# Interface edits in a nanobody designed against a Bacillales HicB-family protein

The target is a predicted nuclease of the RNase H fold, HicB family, from Bacillales: MSTLEKKQLKEYLERPYNIILKAIHDEAGQYYAARVLEFDGCIATGETKEEAYAAVSEVLEGFIEDMLEDGDPIPEPIGDDQFSGNLRIRMPKSLHRNLSQAAKLEGVSLNQYLIHKLSK

The starting design is a 118-residue nanobody: QVQLVESGGGLVQPGGSLRLSCAASGFNVSIPAIIWVRQAPGKGPEWIAYIFKTVTQFRDDSTKGRFTISRDNAKNTLYLQMTSLKPEDTALYYCARFKFSKPSFAYRGPGTQVTVSS

Residues are numbered sequentially along each chain, without an antibody numbering scheme. The site centres on an acidic target helix running from A55 to D70, flanked by a strand (I43 to T45) and the loop residue D72. The binder's CDR2 meets the strand and the earlier turns of the helix, while CDR3 covers the later turns and D72.

All structures and effects come from comparing computed models, and none is measured. Each step is made on the best design so far, called the baseline, and compared with it.

1. Y50R/F52D/K99P replaces three binder residues: Y50 grazes target I43 and V59, F52 rests on target E58 and G62, and K99 lies against target D66 and forms a salt bridge with D70. These edits yield a far looser predicted binder, with no reliable placement on the target. An acid beside the acidic helix and the loss of a salt bridge are plausible causes, though their effects are not separated.

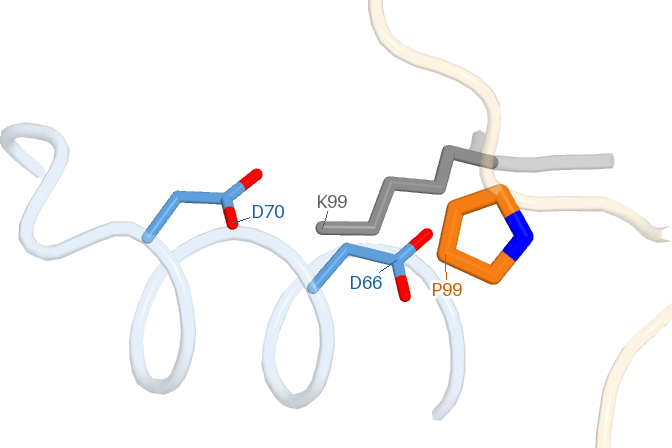
Binder K99P overlaid on the baseline pose near target D66 and D70, with the old side chain gray, the new one orange and target residues blue. In every panel, a dashed line is a polar contact in that particular model; the description keeps to bonds found in a majority of the models.

2. F52Y adds a hydroxyl to the CDR2 ring that covers target E58 and G62. Predicted binding holds about level, and F52 stays. Tyrosine keeps both contacts and adds a hydrogen bond to target E65, which may do little more than replace a bond to water.

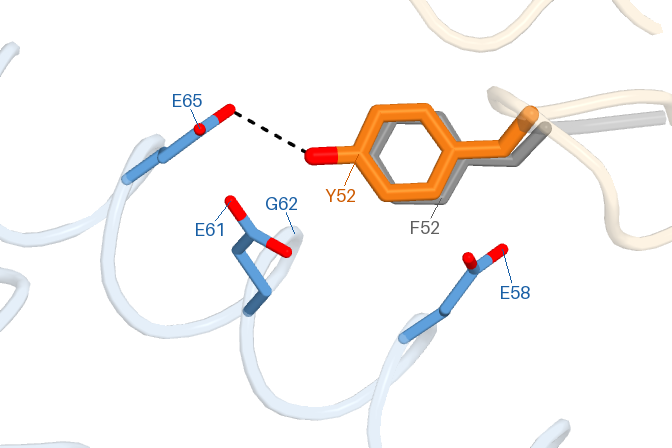
Binder F52Y with target E58, E61, G62 and E65.

3. V55W/F100I alters binder V55, which touches target A55 and E58, and binder F100, which sits on target V59, G62 and F63 and has a backbone hydrogen bond to D66. The variant is predicted to bind less strongly than the baseline, and its pose is uncertain. Tryptophan may crowd a space suited to valine, or isoleucine may cover the helix less fully than a flat ring.

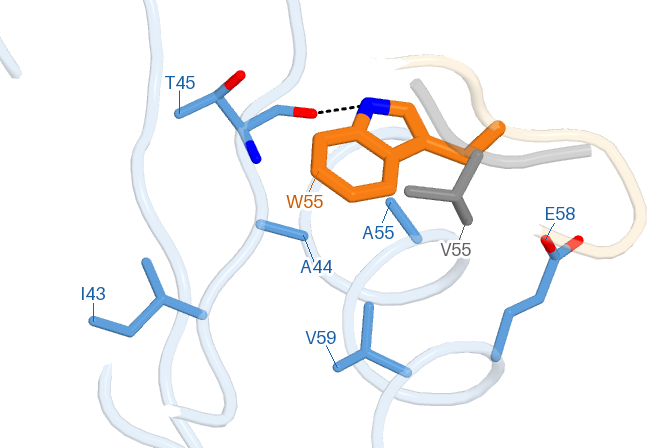
Binder V55W between target strand residues I43 to T45 and helix residues A55, E58 and V59.

4. Y50W enlarges a CDR2 residue that only brushes target I43 and V59. It yields a predicted binder roughly equivalent to the baseline and is not kept. Tryptophan settles against target V59, and binder Q57 gains a hydrogen bond to target T45, so there appears to be room for a larger ring but little reward.

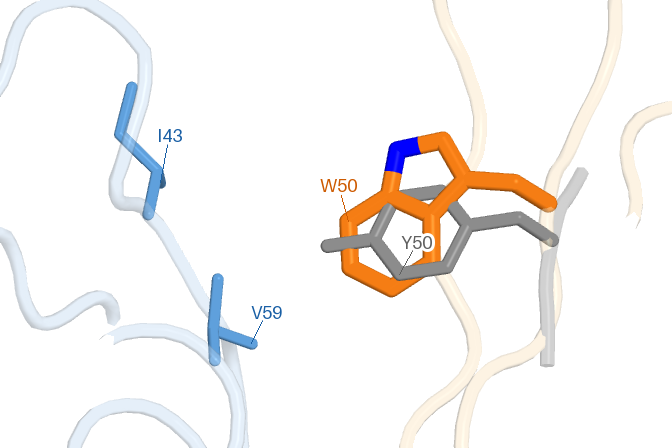
Binder Y50W with target I43 and V59.

5. Y50H/F52D/K99A changes the binder's light contact with target I43 and V59, its ring over target E58 and G62, and its lysine at target D66 and D70. Predicted binding worsens greatly, and no dependable pose emerges. As in step 1, the likely liabilities are an aspartate facing an acidic surface and a missing positive charge in CDR3.

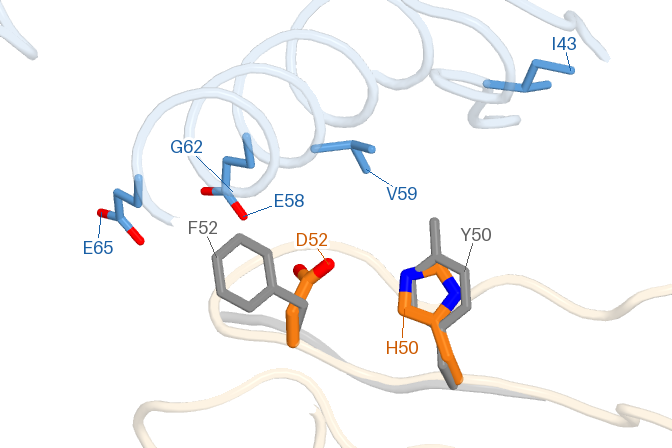
Binder F52D and Y50H overlaid on the baseline pose, with target I43, E58, V59, G62 and E65.

6. S101E replaces a small CDR3 residue that lies against target M67. The variant is predicted to bind far less strongly than the baseline and cannot be placed with confidence. Glutamate probably meets repulsion from nearby target D66, D70 and D72, and its length may also be hard to accommodate.

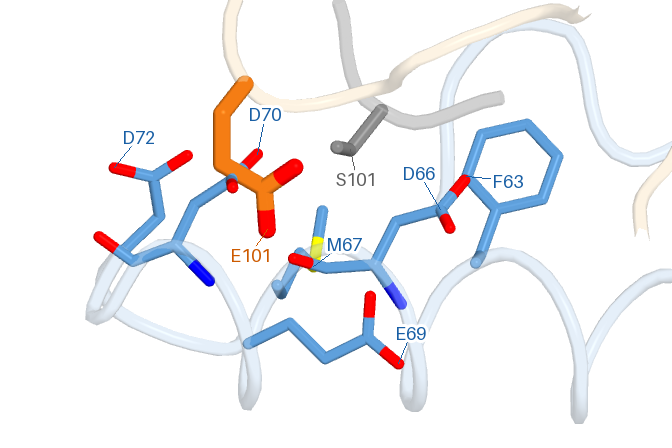
Binder S101E overlaid on the baseline pose, with target F63, D66, M67, E69, D70 and D72.

7. Q57E puts an acid at the CDR2 position that touches target A44 and hydrogen-bonds to the backbone of T45. The edit yields about the same predicted binding and is not carried forward. Glutamate keeps those contacts and adds packing and another hydrogen bond with target T45, while binder D61 loses its hydrogen bond to target Y31. The charge is presumably tolerated because this position faces uncharged strand residues.

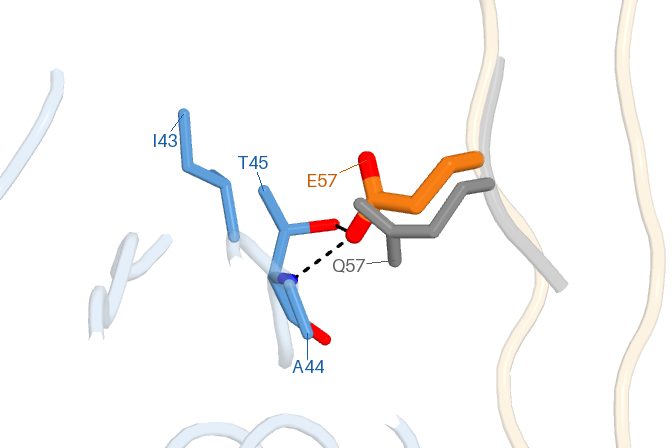
Binder Q57E with target I43, A44 and T45.

8. K53Y/K99N exchanges two binder lysines: K53 forms salt bridges with target E61 and E65, and K99 with target D70. Modelled binding worsens sharply, leaving no trustworthy pose. Neutral side chains cannot supply these charge pairs, which probably explains the combined loss.

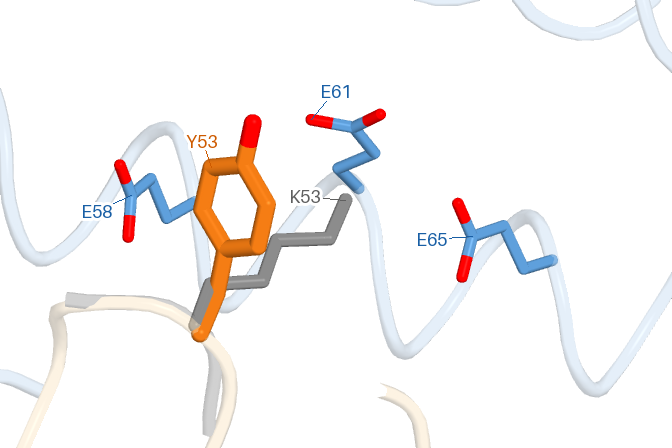
Binder K53Y overlaid on the baseline pose, with target E58, E61 and E65.

9. F100I/K102H changes the CDR3 ring on target V59, G62 and F63, together with the lysine paired with target D72. The variant is expected to bind less strongly than the baseline. Its contacts are uncertain, but poorer coverage of the helix and a mostly neutral histidine in place of a salt bridge could both contribute.

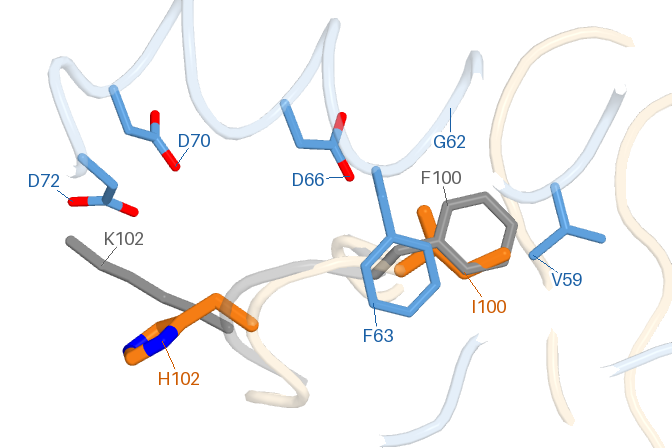
Binder F100I and K102H with target V59, G62, F63, D66, D70 and D72.

10. T54Y/V55W/K102Y introduces three aromatic residues. In the baseline, T54 holds target E58 through packing and two hydrogen bonds, V55 touches target A55 and E58, and K102 pairs with target D72. The edits yield a much looser predicted binder without a settled pose. Two adjacent bulky rings may push CDR2 off the helix just as CDR3 loses a charge pair.

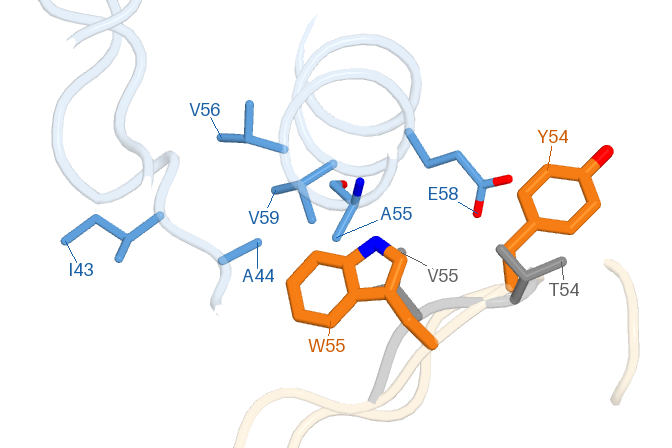
Binder V55W and T54Y overlaid on the baseline pose, with target I43, A44, A55, V56, E58 and V59.

11. K99R/K102H swaps the CDR3 lysines that pair with target D70 and D72. Predicted binding falls steeply, and the complex is poorly defined. Arginine retains the charge at position 99, so its different shape may matter, but its effect cannot be separated from that of K102H.

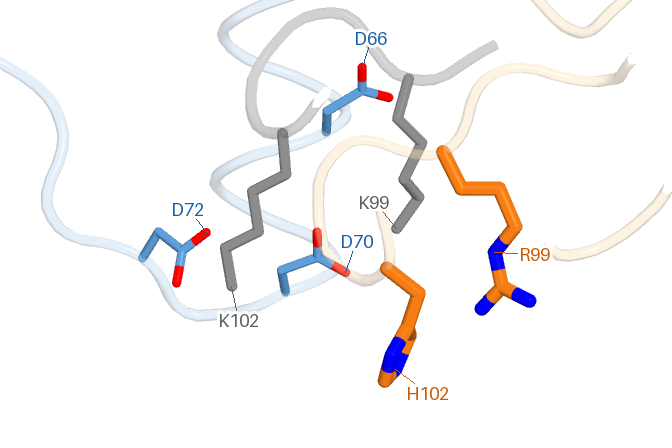
Binder K99R and K102H overlaid on the baseline pose, with target D66, D70 and D72.

12. F52A removes the binder ring that lies over target E58 and G62. The variant is predicted to bind less strongly than the baseline, with no clear placement. Because glycine has no side chain, target G62 leaves a shallow hollow that phenylalanine or tyrosine can cover and alanine probably cannot.

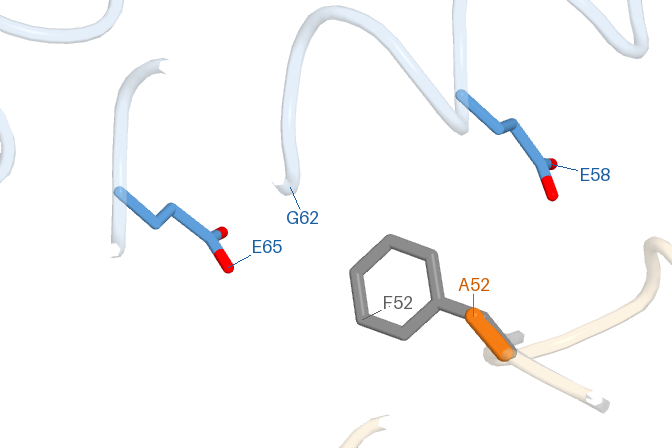
Binder F52A overlaid on the baseline pose, with target E58, G62 and E65.

13. F100Y adds a hydroxyl to the CDR3 ring seated on target V59, G62 and F63. This single edit yields a far looser predicted binder whose pose is unreliable. In contrast to position 52, this ring may sit where a hydroxyl finds neither room nor a polar partner.

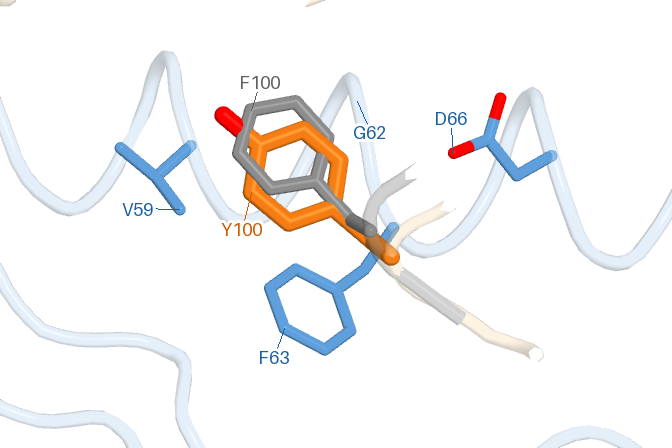
Binder F100Y with target V59, G62, F63 and D66.

14. T56I changes a CDR2 residue that has no consistent contact with the target. Predicted binding improves, and the variant becomes the baseline. Isoleucine makes no steady contact either, but binder framework residue D61 now packs against target A28 and Y31. The effect appears indirect, perhaps through the positioning of CDR2 and the adjoining framework.

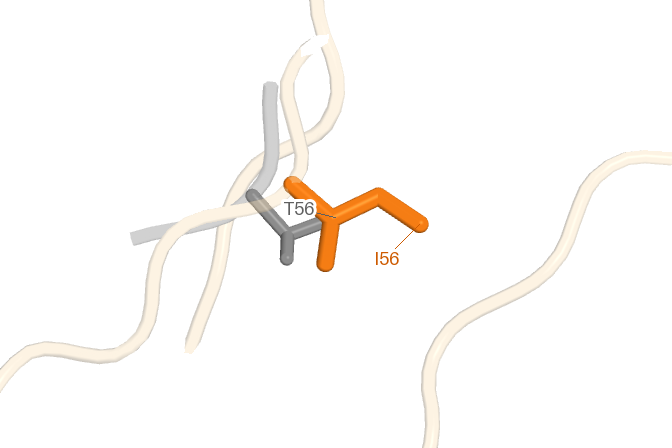
Binder T56I, with no target residue close enough to be drawn.

15. P32K/A106D alters one residue in CDR1 and one in CDR3, neither in regular contact with the target. The variant is predicted to bind more strongly than the baseline, and both edits are kept. Binder K32 forms a salt bridge with target E69, while D106 makes no lasting contact. Binder T54 and K99 gain packing on target E58 and D70 respectively, and binder D61 loses its contacts with target Y31. The new charge pair is the likeliest explanation, although neither edit is tested alone.

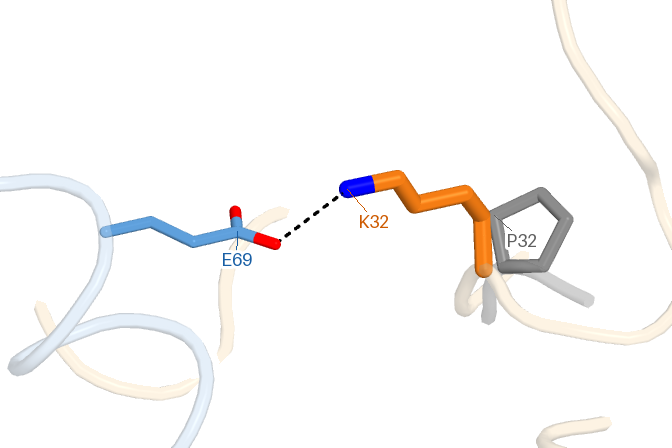
Binder P32K with target E69.

16. I34M/P103G/F105V changes one CDR1 and two CDR3 residues, all without persistent target contacts. The edits yield a tighter predicted binder, which becomes the baseline. The new side chains also lack such contacts, but binder S101 gains a backbone hydrogen bond to target D66, and binder K99 loses its packing on target D70 while keeping the salt bridge. CDR3 may settle differently, though the contacts do not show which edit matters.

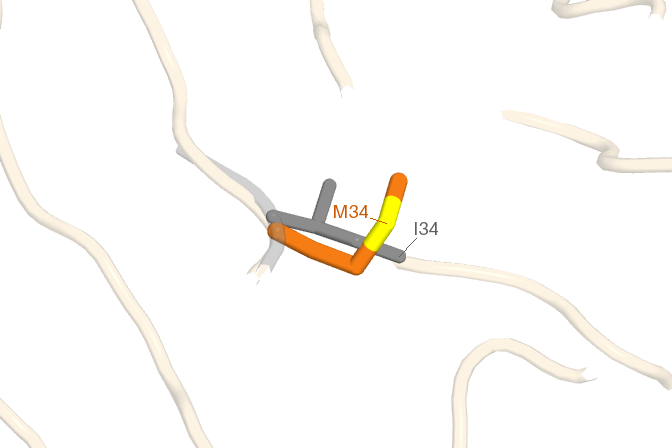
Binder I34M, with no target residue near enough to be drawn.

17. K99H/K102G replaces the binder lysine at target D66 and D70 and the one paired with target D72. Predicted binding worsens greatly, and the baseline stands. No convincing pose is found, consistent with CDR3 needing positive charge at this cluster of aspartates.

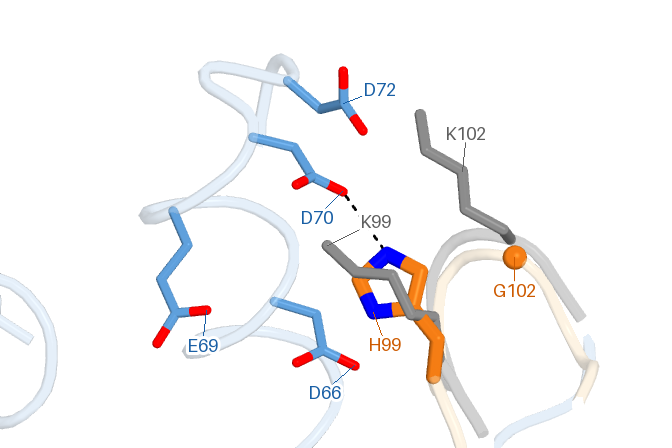
Binder K99H and K102G with target D66, E69, D70 and D72.

The best design is the variant from step 16, which carries P32K/I34M/T56I/P103G/F105V/A106D. Its predicted binding ranks far above that of the starting design, and its interface is modelled with confidence.

Its sequence is: QVQLVESGGGLVQPGGSLRLSCAASGFNVSIKAMIWVRQAPGKGPEWIAYIFKTVIQFRDDSTKGRFTISRDNAKNTLYLQMTSLKPEDTALYYCARFKFSKGSVDYRGPGTQVTVSS

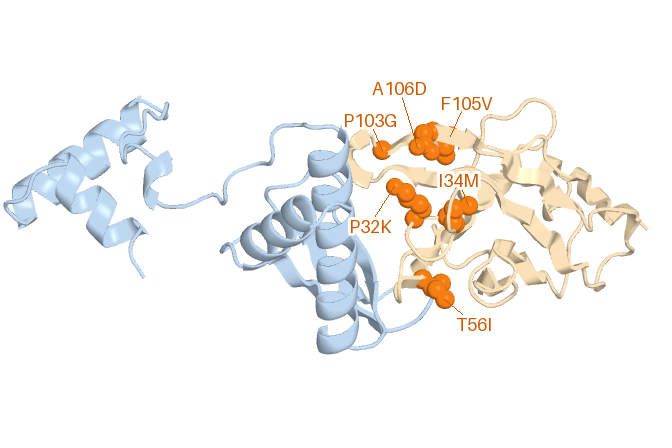
The whole final complex, with the target pale blue, the binder pale orange and side chains that differ from the start as orange spheres.

The predictions favor a binder that lines the acidic helix with lysines: K53 at target E61 and E65, K32 at target E69, K99 at target D70 and K102 at target D72. These lysines are only ever edited alongside other residues, so their individual weights are unknown. Two binder rings cover the helix around target G62. Position 52 accepts phenylalanine or tyrosine, whereas position 100 favors phenylalanine. Compact binder residues complete the fit, with T54 and V55 at target E58 and S101 at target D66 and M67. Toward the strand, binder position 57 accepts glutamine or glutamate, and position 50 tyrosine or tryptophan.

The predictions disfavor an acid at binder position 101, a hydroxyl on F100 and loss of the ring at 52. They also disfavor combinations that remove interface lysines or put bulky aromatics at 54 and 55. The predicted gains come from keeping this core intact and editing the CDR positions around it.